Target, an Inhibitor I9 domain-containing protein from Panaeolus cyanescens (the sequence may be one domain of it): MDTSSTNNTSPVLTINKAENPTGEHIIAVKKDANLEDVIKLAKDPKSVTRLDIIHAFCGTFDKETLDKFLSHPDVRRVSEDGFMDD

Starting nanobody, numbered sequentially along the chain: QVQLVESGGGLVQAGGSLRLSCAASGISVSTSVMGWYRQAPGKERELVAGILGGSDLIYYADSVKGRFTISRDNAKNTVYLQMNSLKPEDTAVYYCAAIRRRPRPGDYWGQGTQVTVSS

Predicted starting complex, target first:
Amino acid sequence: MDTSSTNNTSPVLTINKAENPTGEHIIAVKKDANLEDVIKLAKDPKSVTRLDIIHAFCGTFDKETLDKFLSHPDVRRVSEDGFMDD
Amino acid sequence: QVQLVESGGGLVQAGGSLRLSCAASGISVSTSVMGWYRQAPGKERELVAGILGGSDLIYYADSVKGRFTISRDNAKNTVYLQMNSLKPEDTAVYYCAAIRRRPRPGDYWGQGTQVTVSS
């Protein structure tokens, strides 16, 4: 069997860059998905800040964890958090 | 001291429009998550719309999508909810809400403004 799991239908997200990044990222979750299920993928889930008003959370994540978010079917957007950005 | 002050509510005929304002102090609209909730008599409070300052991350409830628009004015430190094509079902007390992320995280609420839509 080909290990072409990347042939599946899920789009590959990229990180939306900030002009003046803070070092944190914002992970927006699809409306119909459970926010907590995505938060659990973080190495320290208790350290994230929930942004329930926009169905998202933020925190500091290493590349391995960011890659998990980018490929997760319930994640709709990954953005760098920025100082004084628009 | 964080303060959120709503204004712009009132009585309006069905099909009409209103613009709600939320003037913030002690918190920066440009770096906070801002949003609107509403609560109709006999119902649970529901999220209507949200925006993260400094990005295009916006949320709308299905019941208001296409009719309501959330926006912000960073210079006035104010968030708006433009409500068009109003229906009697939109009758509720509307609350401004904020999630501050820095320097300390916190959740904040305004006291609410009444919107009444008559047929």

The structures and effects described here are computed by a prediction model, not measured, and may not reflect real binding.

## S55K

This variant carries one mutation in the binder's CDR2, S55->K, and it is predicted to be helpful. It becomes the new template. The contacts don't explain why: neither the old serine nor the new lysine holds a steady contact with the target. One possibility is a longer-range attraction between lysine's positive charge and the target's acidic residues.

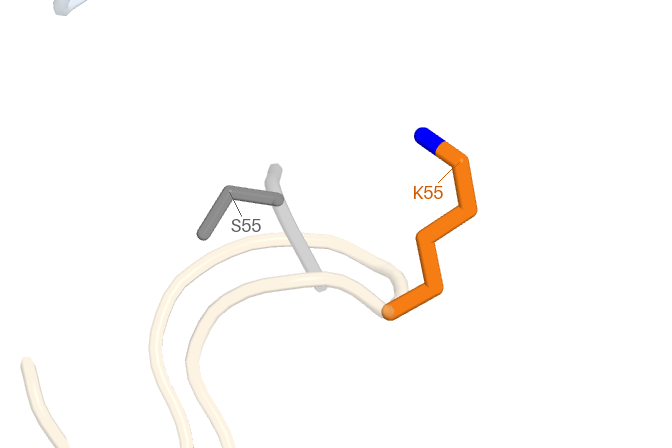
S55->K in close-up, with the old side chain in gray and the new one in orange; no target residue is close enough to be drawn. These views use one predicted model apiece and draw its polar contacts as dashes; a bond that most other predictions lack is treated as absent in the text.

## G35Y, D56E and R102Y

Here G35->Y in CDR1, D56->E in CDR2 and R102->Y in CDR3 arrive together, and the combination is expected to reduce affinity strongly. The template stays. In it, G35 lightly touches the target's I53, D56 has no lasting contact, and R102 forms a salt bridge with the target's D81. The model finds no reliable placement for the variant, so there are no new contacts to read. A bulky tyrosine replacing glycine beside I53 may be part of the problem, but the three mutations can't be separated.

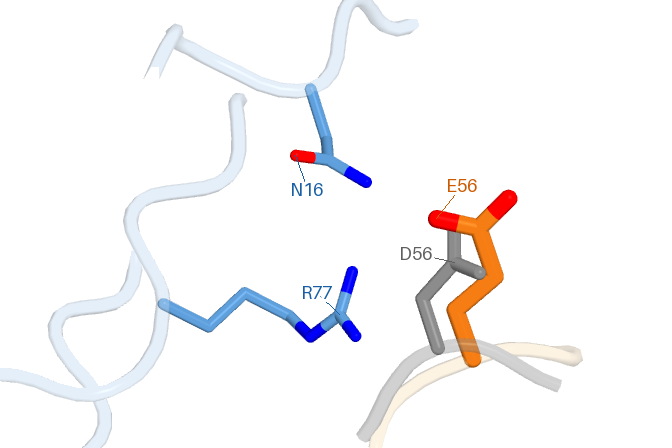
D56->E, with the variant laid onto the earlier design's pose and the target's N16 and R77 drawn.

## V33L, M34I and R101G

Two CDR1 mutations, V33->L and M34->I, join R101->G in CDR3. The calculation strongly disfavors the set, and the template is kept. Before the change, V33 packs against the target's L51, I53 and I54, M34 grazes I53, and R101 both rests on L51 and pairs with D81. Afterwards the binder's position is too uncertain to interpret. The CDR1 swaps keep the side chains greasy, whereas R101->G removes a charged side chain altogether, which may matter more.

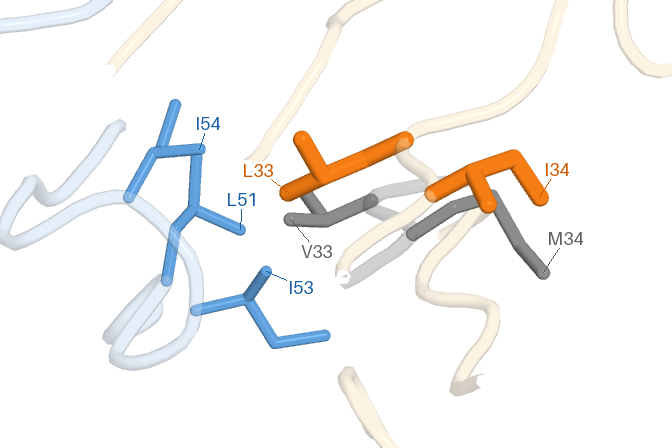
V33->L and M34->I, with the target's L51, I53 and I54 drawn.

## L52V

L52->V, a single mutation in CDR2, is predicted to destabilize the complex severely, so the template carries on unchanged. The contacts don't account for this. L52 packs on the target's I54, while V52 reaches both I26 and I54, and the binder's L57 gains a contact with A28. Valine is smaller than leucine and may fill the greasy pocket less well, but the contact picture alone would not have suggested so large a loss.

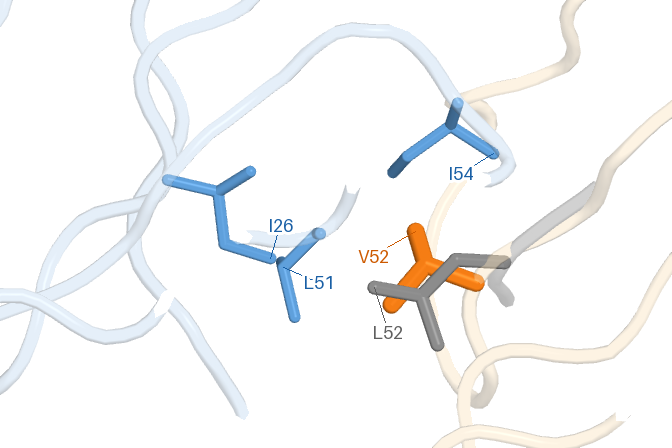
L52->V, with the target's I26, L51 and I54 drawn.

## R102P, G106S and D107L

All three mutations lie in CDR3: R102->P, G106->S and D107->L. Together they are predicted to be harmful, and the template remains in place. R102 starts with a salt bridge to the target's D81; P102 instead packs on T49 and C58. S106 makes no steady contact, just like the glycine before it, and L107 only brushes I53. Exchanging a charge pair for modest packing may be a poor bargain here, though the variant doesn't isolate that swap.

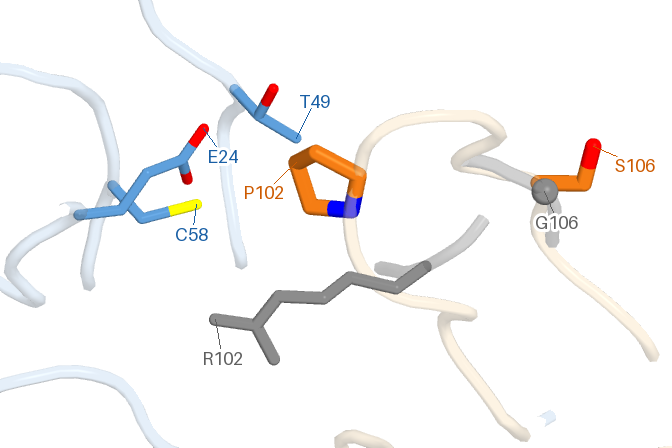
R102->P and G106->S, with the old binder laid onto the new pose and the target's E24, T49 and C58 drawn.

## G53S, K55A and R100L

This variant combines G53->S and K55->A in CDR2 with R100->L in CDR3, and it is expected to reduce affinity. The template is not replaced. S53 gains packing against the target's M84, while positions 55 and 100 lack steady contacts both before and after. The visible change is therefore a gain, at odds with the outcome. The loss of two positive charges, at K55 and R100, may weigh against a target with many acidic residues.

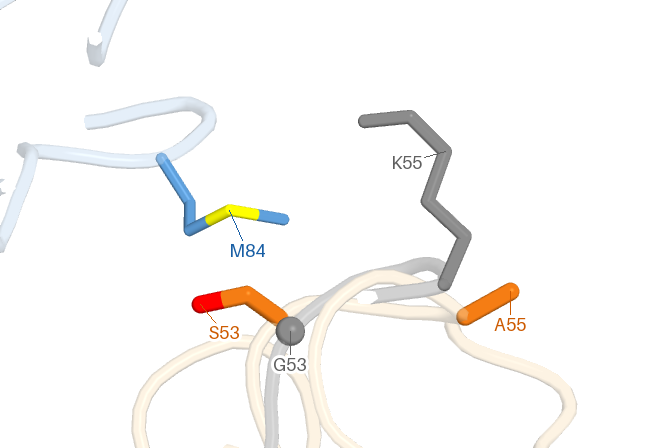
K55->A and G53->S, with the target's M84 drawn.

## G50L, I51T and R101E

G50->L and I51->T in CDR2 are paired with R101->E in CDR3, and the result is strongly disfavored by the calculation. The template holds. G50 lightly touches the target's I53 and I54, I51 touches I54, and R101 combines packing on L51 with a salt bridge to D81. No dependable pose emerges for the variant. R101->E puts a negative charge where a positive one had faced D81, so repulsion is a plausible contributor, alongside the two CDR2 changes.

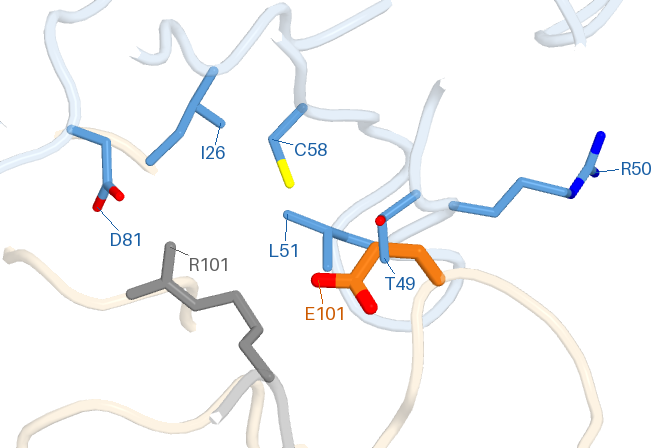
R101->E, with the variant laid onto the earlier design's pose and the target's I26, T49, R50, L51, C58 and D81 drawn.

## M34F, G53S and L57F

M34->F in CDR1 comes with G53->S and L57->F in CDR2, and the trio is predicted to be harmless, roughly level with the template, which stays. F34 grazes the target's I53 as methionine did, and S53 lightly touches D85. F57 keeps leucine's contacts with I26, I54 and R77 and adds A28 and S79. Meanwhile, the binder's Y59 loses its packing on I54 and H55. The larger aromatic ring's gains may simply be offset by that loss.

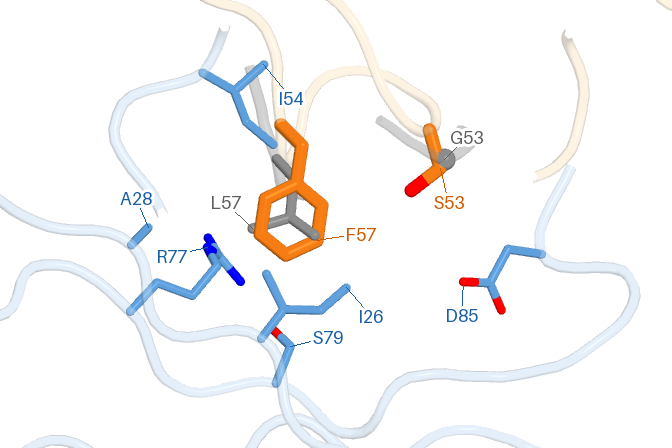
L57->F and G53->S, with the target's I26, A28, I54, R77, S79 and D85 drawn.

## G35N, D56R and R101L

One mutation falls in each CDR: G35->N, D56->R and R101->L. As a group they are predicted to be very harmful, and the template is retained. G35 touches the target's I53, D56 has no steady partner in this template, and R101 packs on L51 while pairing with D81. The modelled variant has no trustworthy pose. Leucine could still offer a greasy surface to L51, but it can't answer the charge of D81, which may be one reason among several.

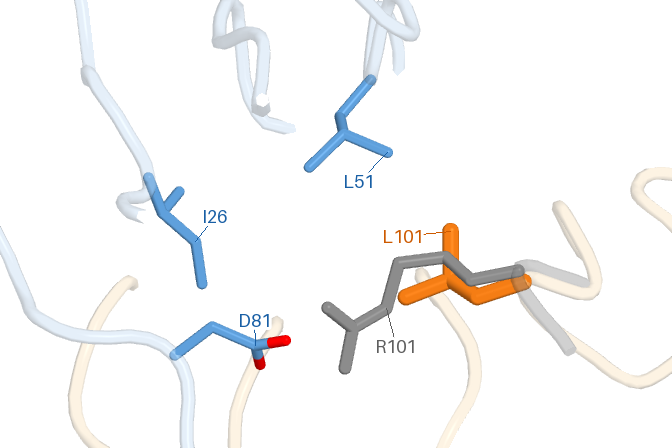
R101->L, with the variant laid onto the earlier design's pose and the target's I26, L51 and D81 drawn.

## G53S, Y59T and D107L

G53->S and Y59->T in CDR2 are combined with D107->L in CDR3, and this set is expected to enhance affinity. It becomes the template. Positions 53 and 107 show no steady contacts before or after. Y59 packs on the target's K31, I54 and H55, whereas T59 keeps only I54. The interface thus appears to lose contact yet scores as an improvement, which the contacts don't explain, and no single mutation can claim the credit.

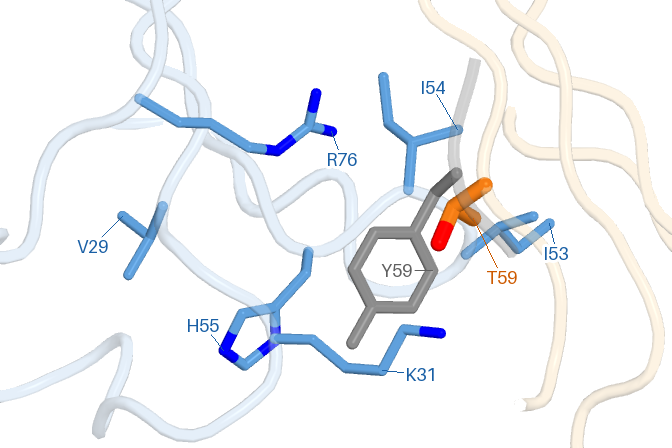
Y59->T, with the target's V29, K31, I53, I54, H55 and R76 drawn.

## S30A, A98S and L107I

S30->A in CDR1 is joined by A98->S and L107->I in CDR3. The combination is predicted to destabilize the complex badly, leaving the template as it was. S30 packs on the target's M84, A98 lightly touches I53, and L107 has no steady contact. Afterwards no pose can be trusted. These are small changes in size, so the scale of the loss is surprising; adding a polar group at A98, next to greasy I53, is one possible cause.

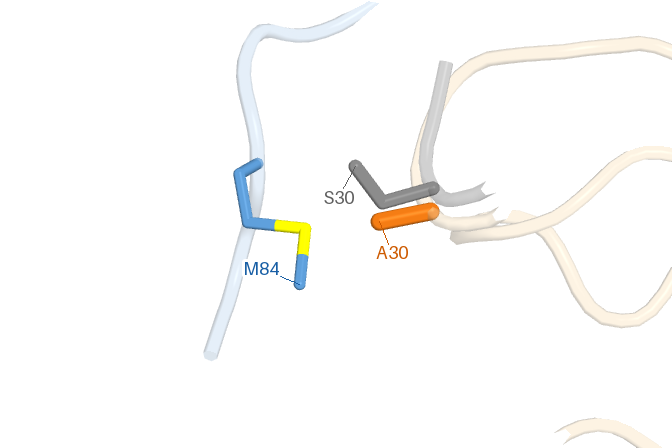
S30->A, with the variant laid onto the earlier design's pose and the target's M84 drawn.

## L52G

L52->G alone, in CDR2, is strongly disfavored by the calculation, and the template survives. L52 packs on the target's I26 and I54, and G52 merely touches I54. The binder's R101 picks up a salt bridge with E24, but this doesn't compensate. The likely reason is simple: glycine has no side chain with which to cover the two isoleucines.

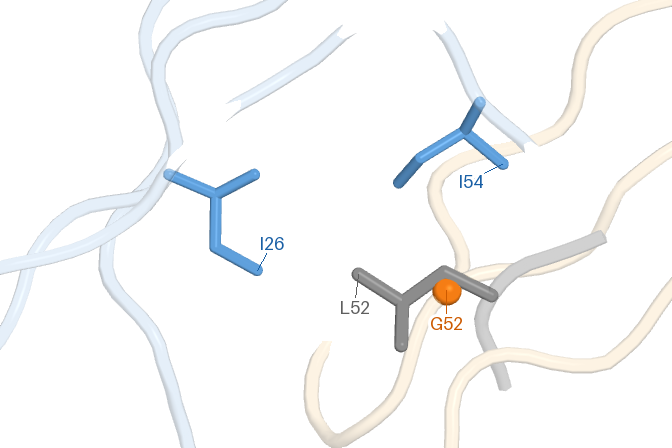
L52->G, with the target's I26 and I54 drawn.

## R102Y

R102->Y, tested by itself in CDR3, is predicted to be neutral, and the template does not change. R102 forms salt bridges with the target's E24 and D81; Y102 makes a hydrogen bond to D81 instead. Tyrosine's polar hydroxyl group may replace enough of the lost charge pairing to keep the balance level.

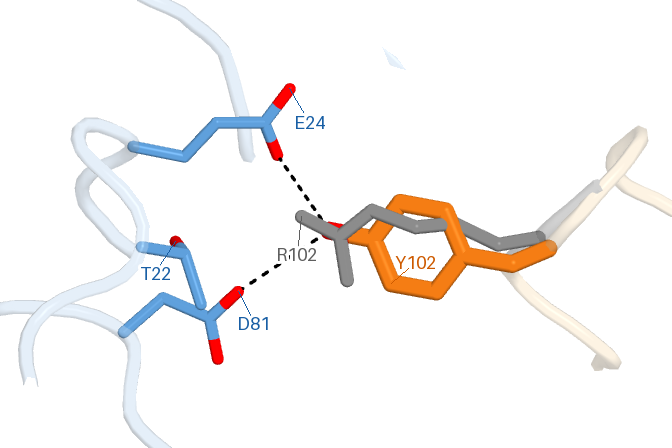
R102->Y, with the target's T22, E24 and D81 drawn.

## G54A, R101K and L107V

G54->A in CDR2 appears with R101->K and L107->V in CDR3, and the calculation sees little difference from the template, which stays. A54 loses a light touch on the target's D85, and position 107 remains without steady contact. K101 still packs on L51 and pairs with D81, and it adds C58. The binder's D56 also gains a hydrogen bond to N16. Lysine keeps arginine's positive charge, which may be why this change at 101 is tolerated.

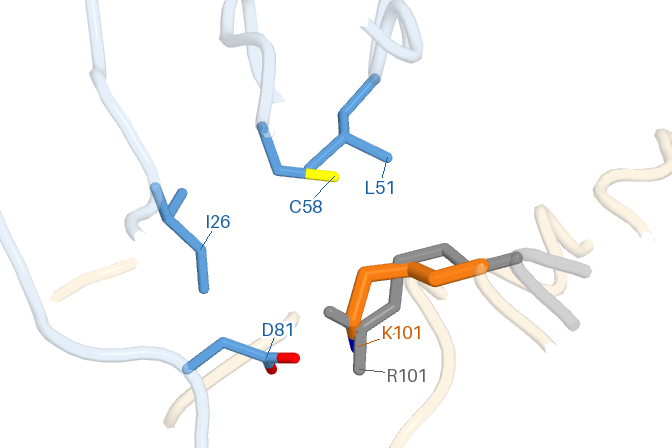
R101->K, with the target's I26, L51, C58 and D81 drawn.

## G35L

G35->L, a lone CDR1 mutation, is expected to reduce affinity greatly, so the template is kept. The leucine turns a light touch on the target's I53 into real packing, but the whole pose shifts. S28 gains M84, S53 gains a backbone hydrogen bond to R77, and R101 packs on E24. In exchange, V33 loses L51 and I53, and T59 loses I54. The added bulk probably pushes the binder out of its preferred position.

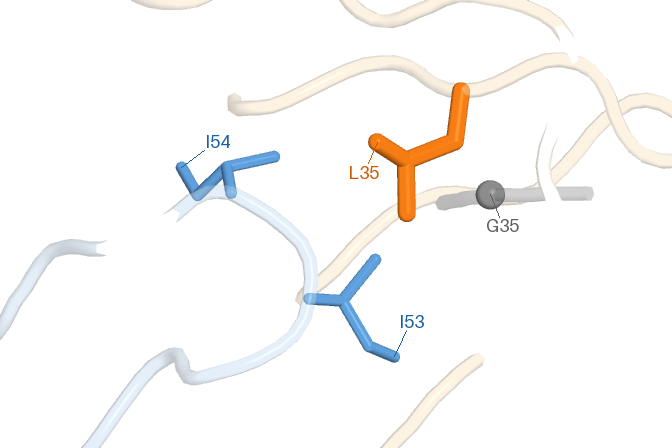
G35->L, with the target's I53 and I54 drawn.

## T31S, G54S and I99F

T31->S in CDR1, G54->S in CDR2 and I99->F in CDR3 are together predicted to be helpful, and they form the new template. S31 has no steady contact, as before, and S54 gives up a faint touch on the target's D85. F99 stays on L51 and trades I53 for T49, while P105 loses T49. R101 adds a salt bridge with E24 to its existing one with D81. The broad aromatic ring at 99 may suit this surface, though its effect isn't isolated.

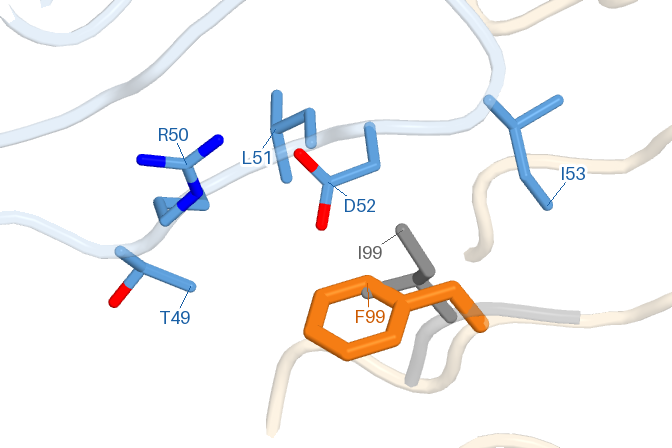
I99->F, with the target's T49, R50, L51, D52 and I53 drawn.

## T59Y, F99I and R101L

T59->Y in CDR2 accompanies F99->I and R101->L in CDR3, and the set is predicted to be highly harmful. The template stands. Y59 regains the target's K31 and H55 alongside I54, and I99 returns to L51 and I53. K55 gains contacts with R77, S79 and E80. Against this, L101 keeps L51 but loses the salt bridges to E24 and D81, D56 loses its salt bridge with R77, and L57 loses I26. Losing these charge pairs may outweigh the added packing.

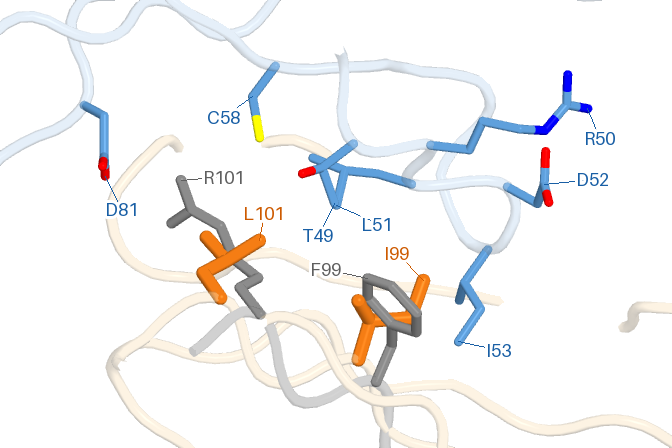
F99->I and R101->L, with the target's T49, R50, L51, D52, I53, C58 and D81 drawn.

## D56S, L57I and T59Y

Three neighboring CDR2 mutations, D56->S, L57->I and T59->Y, are jointly disfavored by the calculation, so the template is not replaced. D56 holds the target's R77 through a salt bridge and a backbone hydrogen bond, and also bonds to S79; S56 barely reaches R77. I57 adds I54 and R77 to I26, and Y59 adds K31 and H55, but Y60 loses its backbone hydrogen bond to K31. Serine's lack of charge opposite R77 is a plausible reason.

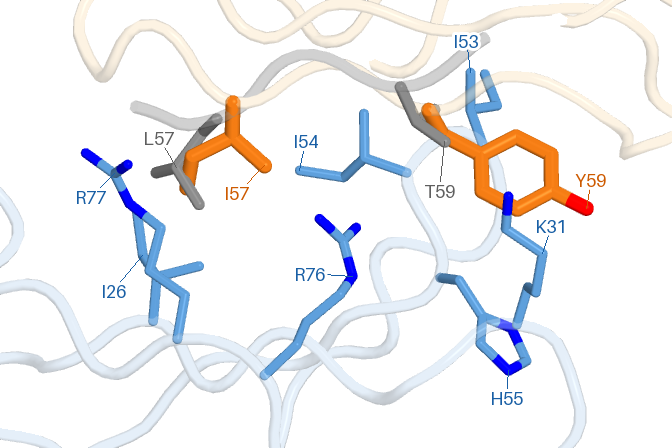
L57->I and T59->Y, with the target's I26, K31, I53, I54, H55, R76 and R77 drawn.

The overall best is therefore the template set by T31S, G54S and I99F, which also carries S55K, G53S, Y59T and D107L. It is predicted to be far better than the starting nanobody.

Final design: QVQLVESGGGLVQAGGSLRLSCAASGISVSSSVMGWYRQAPGKERELVAGILSSKDLITYADSVKGRFTISRDNAKNTVYLQMNSLKPEDTAVYYCAAFRRRPRPGLYWGQGTQVTVSS

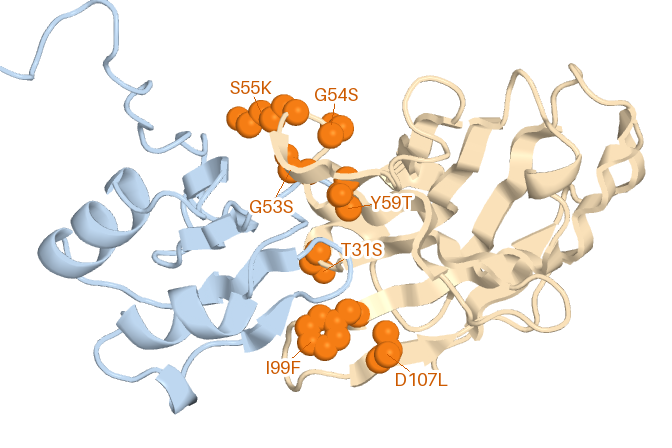
The whole final complex, with the target in pale blue, the binder in pale orange, and side chains that differ from the start as orange spheres.

## What this target wants from a binder

The predictions favor a greasy center with charged edges. At the center, the binder's V33, L52 and F99, with framework residues Y37 and L47, cover the target's L51, I53 and I54. L52 is the clearest case: both valine and glycine, each tested alone, are strongly disfavored. Position 35 should stay glycine, since leucine alone is very harmful, and tyrosine and asparagine both appear in failing sets.

At one edge, position 101 wants a positive charge facing the target's E24 and D81. Lysine is tolerated, while glycine, glutamate and leucine occur only in strongly disfavored combinations. Position 102 is more flexible: tyrosine alone is neutral, though proline sits in a harmful set. At the other edge, D56 suits the target's R77, and every set that replaces it does worse, but always with other mutations present.

Lysine at 55 is favored on its own, without a clear contact to explain it. Threonine at 59 and phenylalanine at 99 both come in with helpful sets, and sets that reverse them do worse, so they are reasonable choices but not proven ones. The main things to avoid are bulk at 35, trimming L52, and removing the positive charge at 101. Extra contacts alone are a poor guide: several variants gain them and are still predicted to bind less well.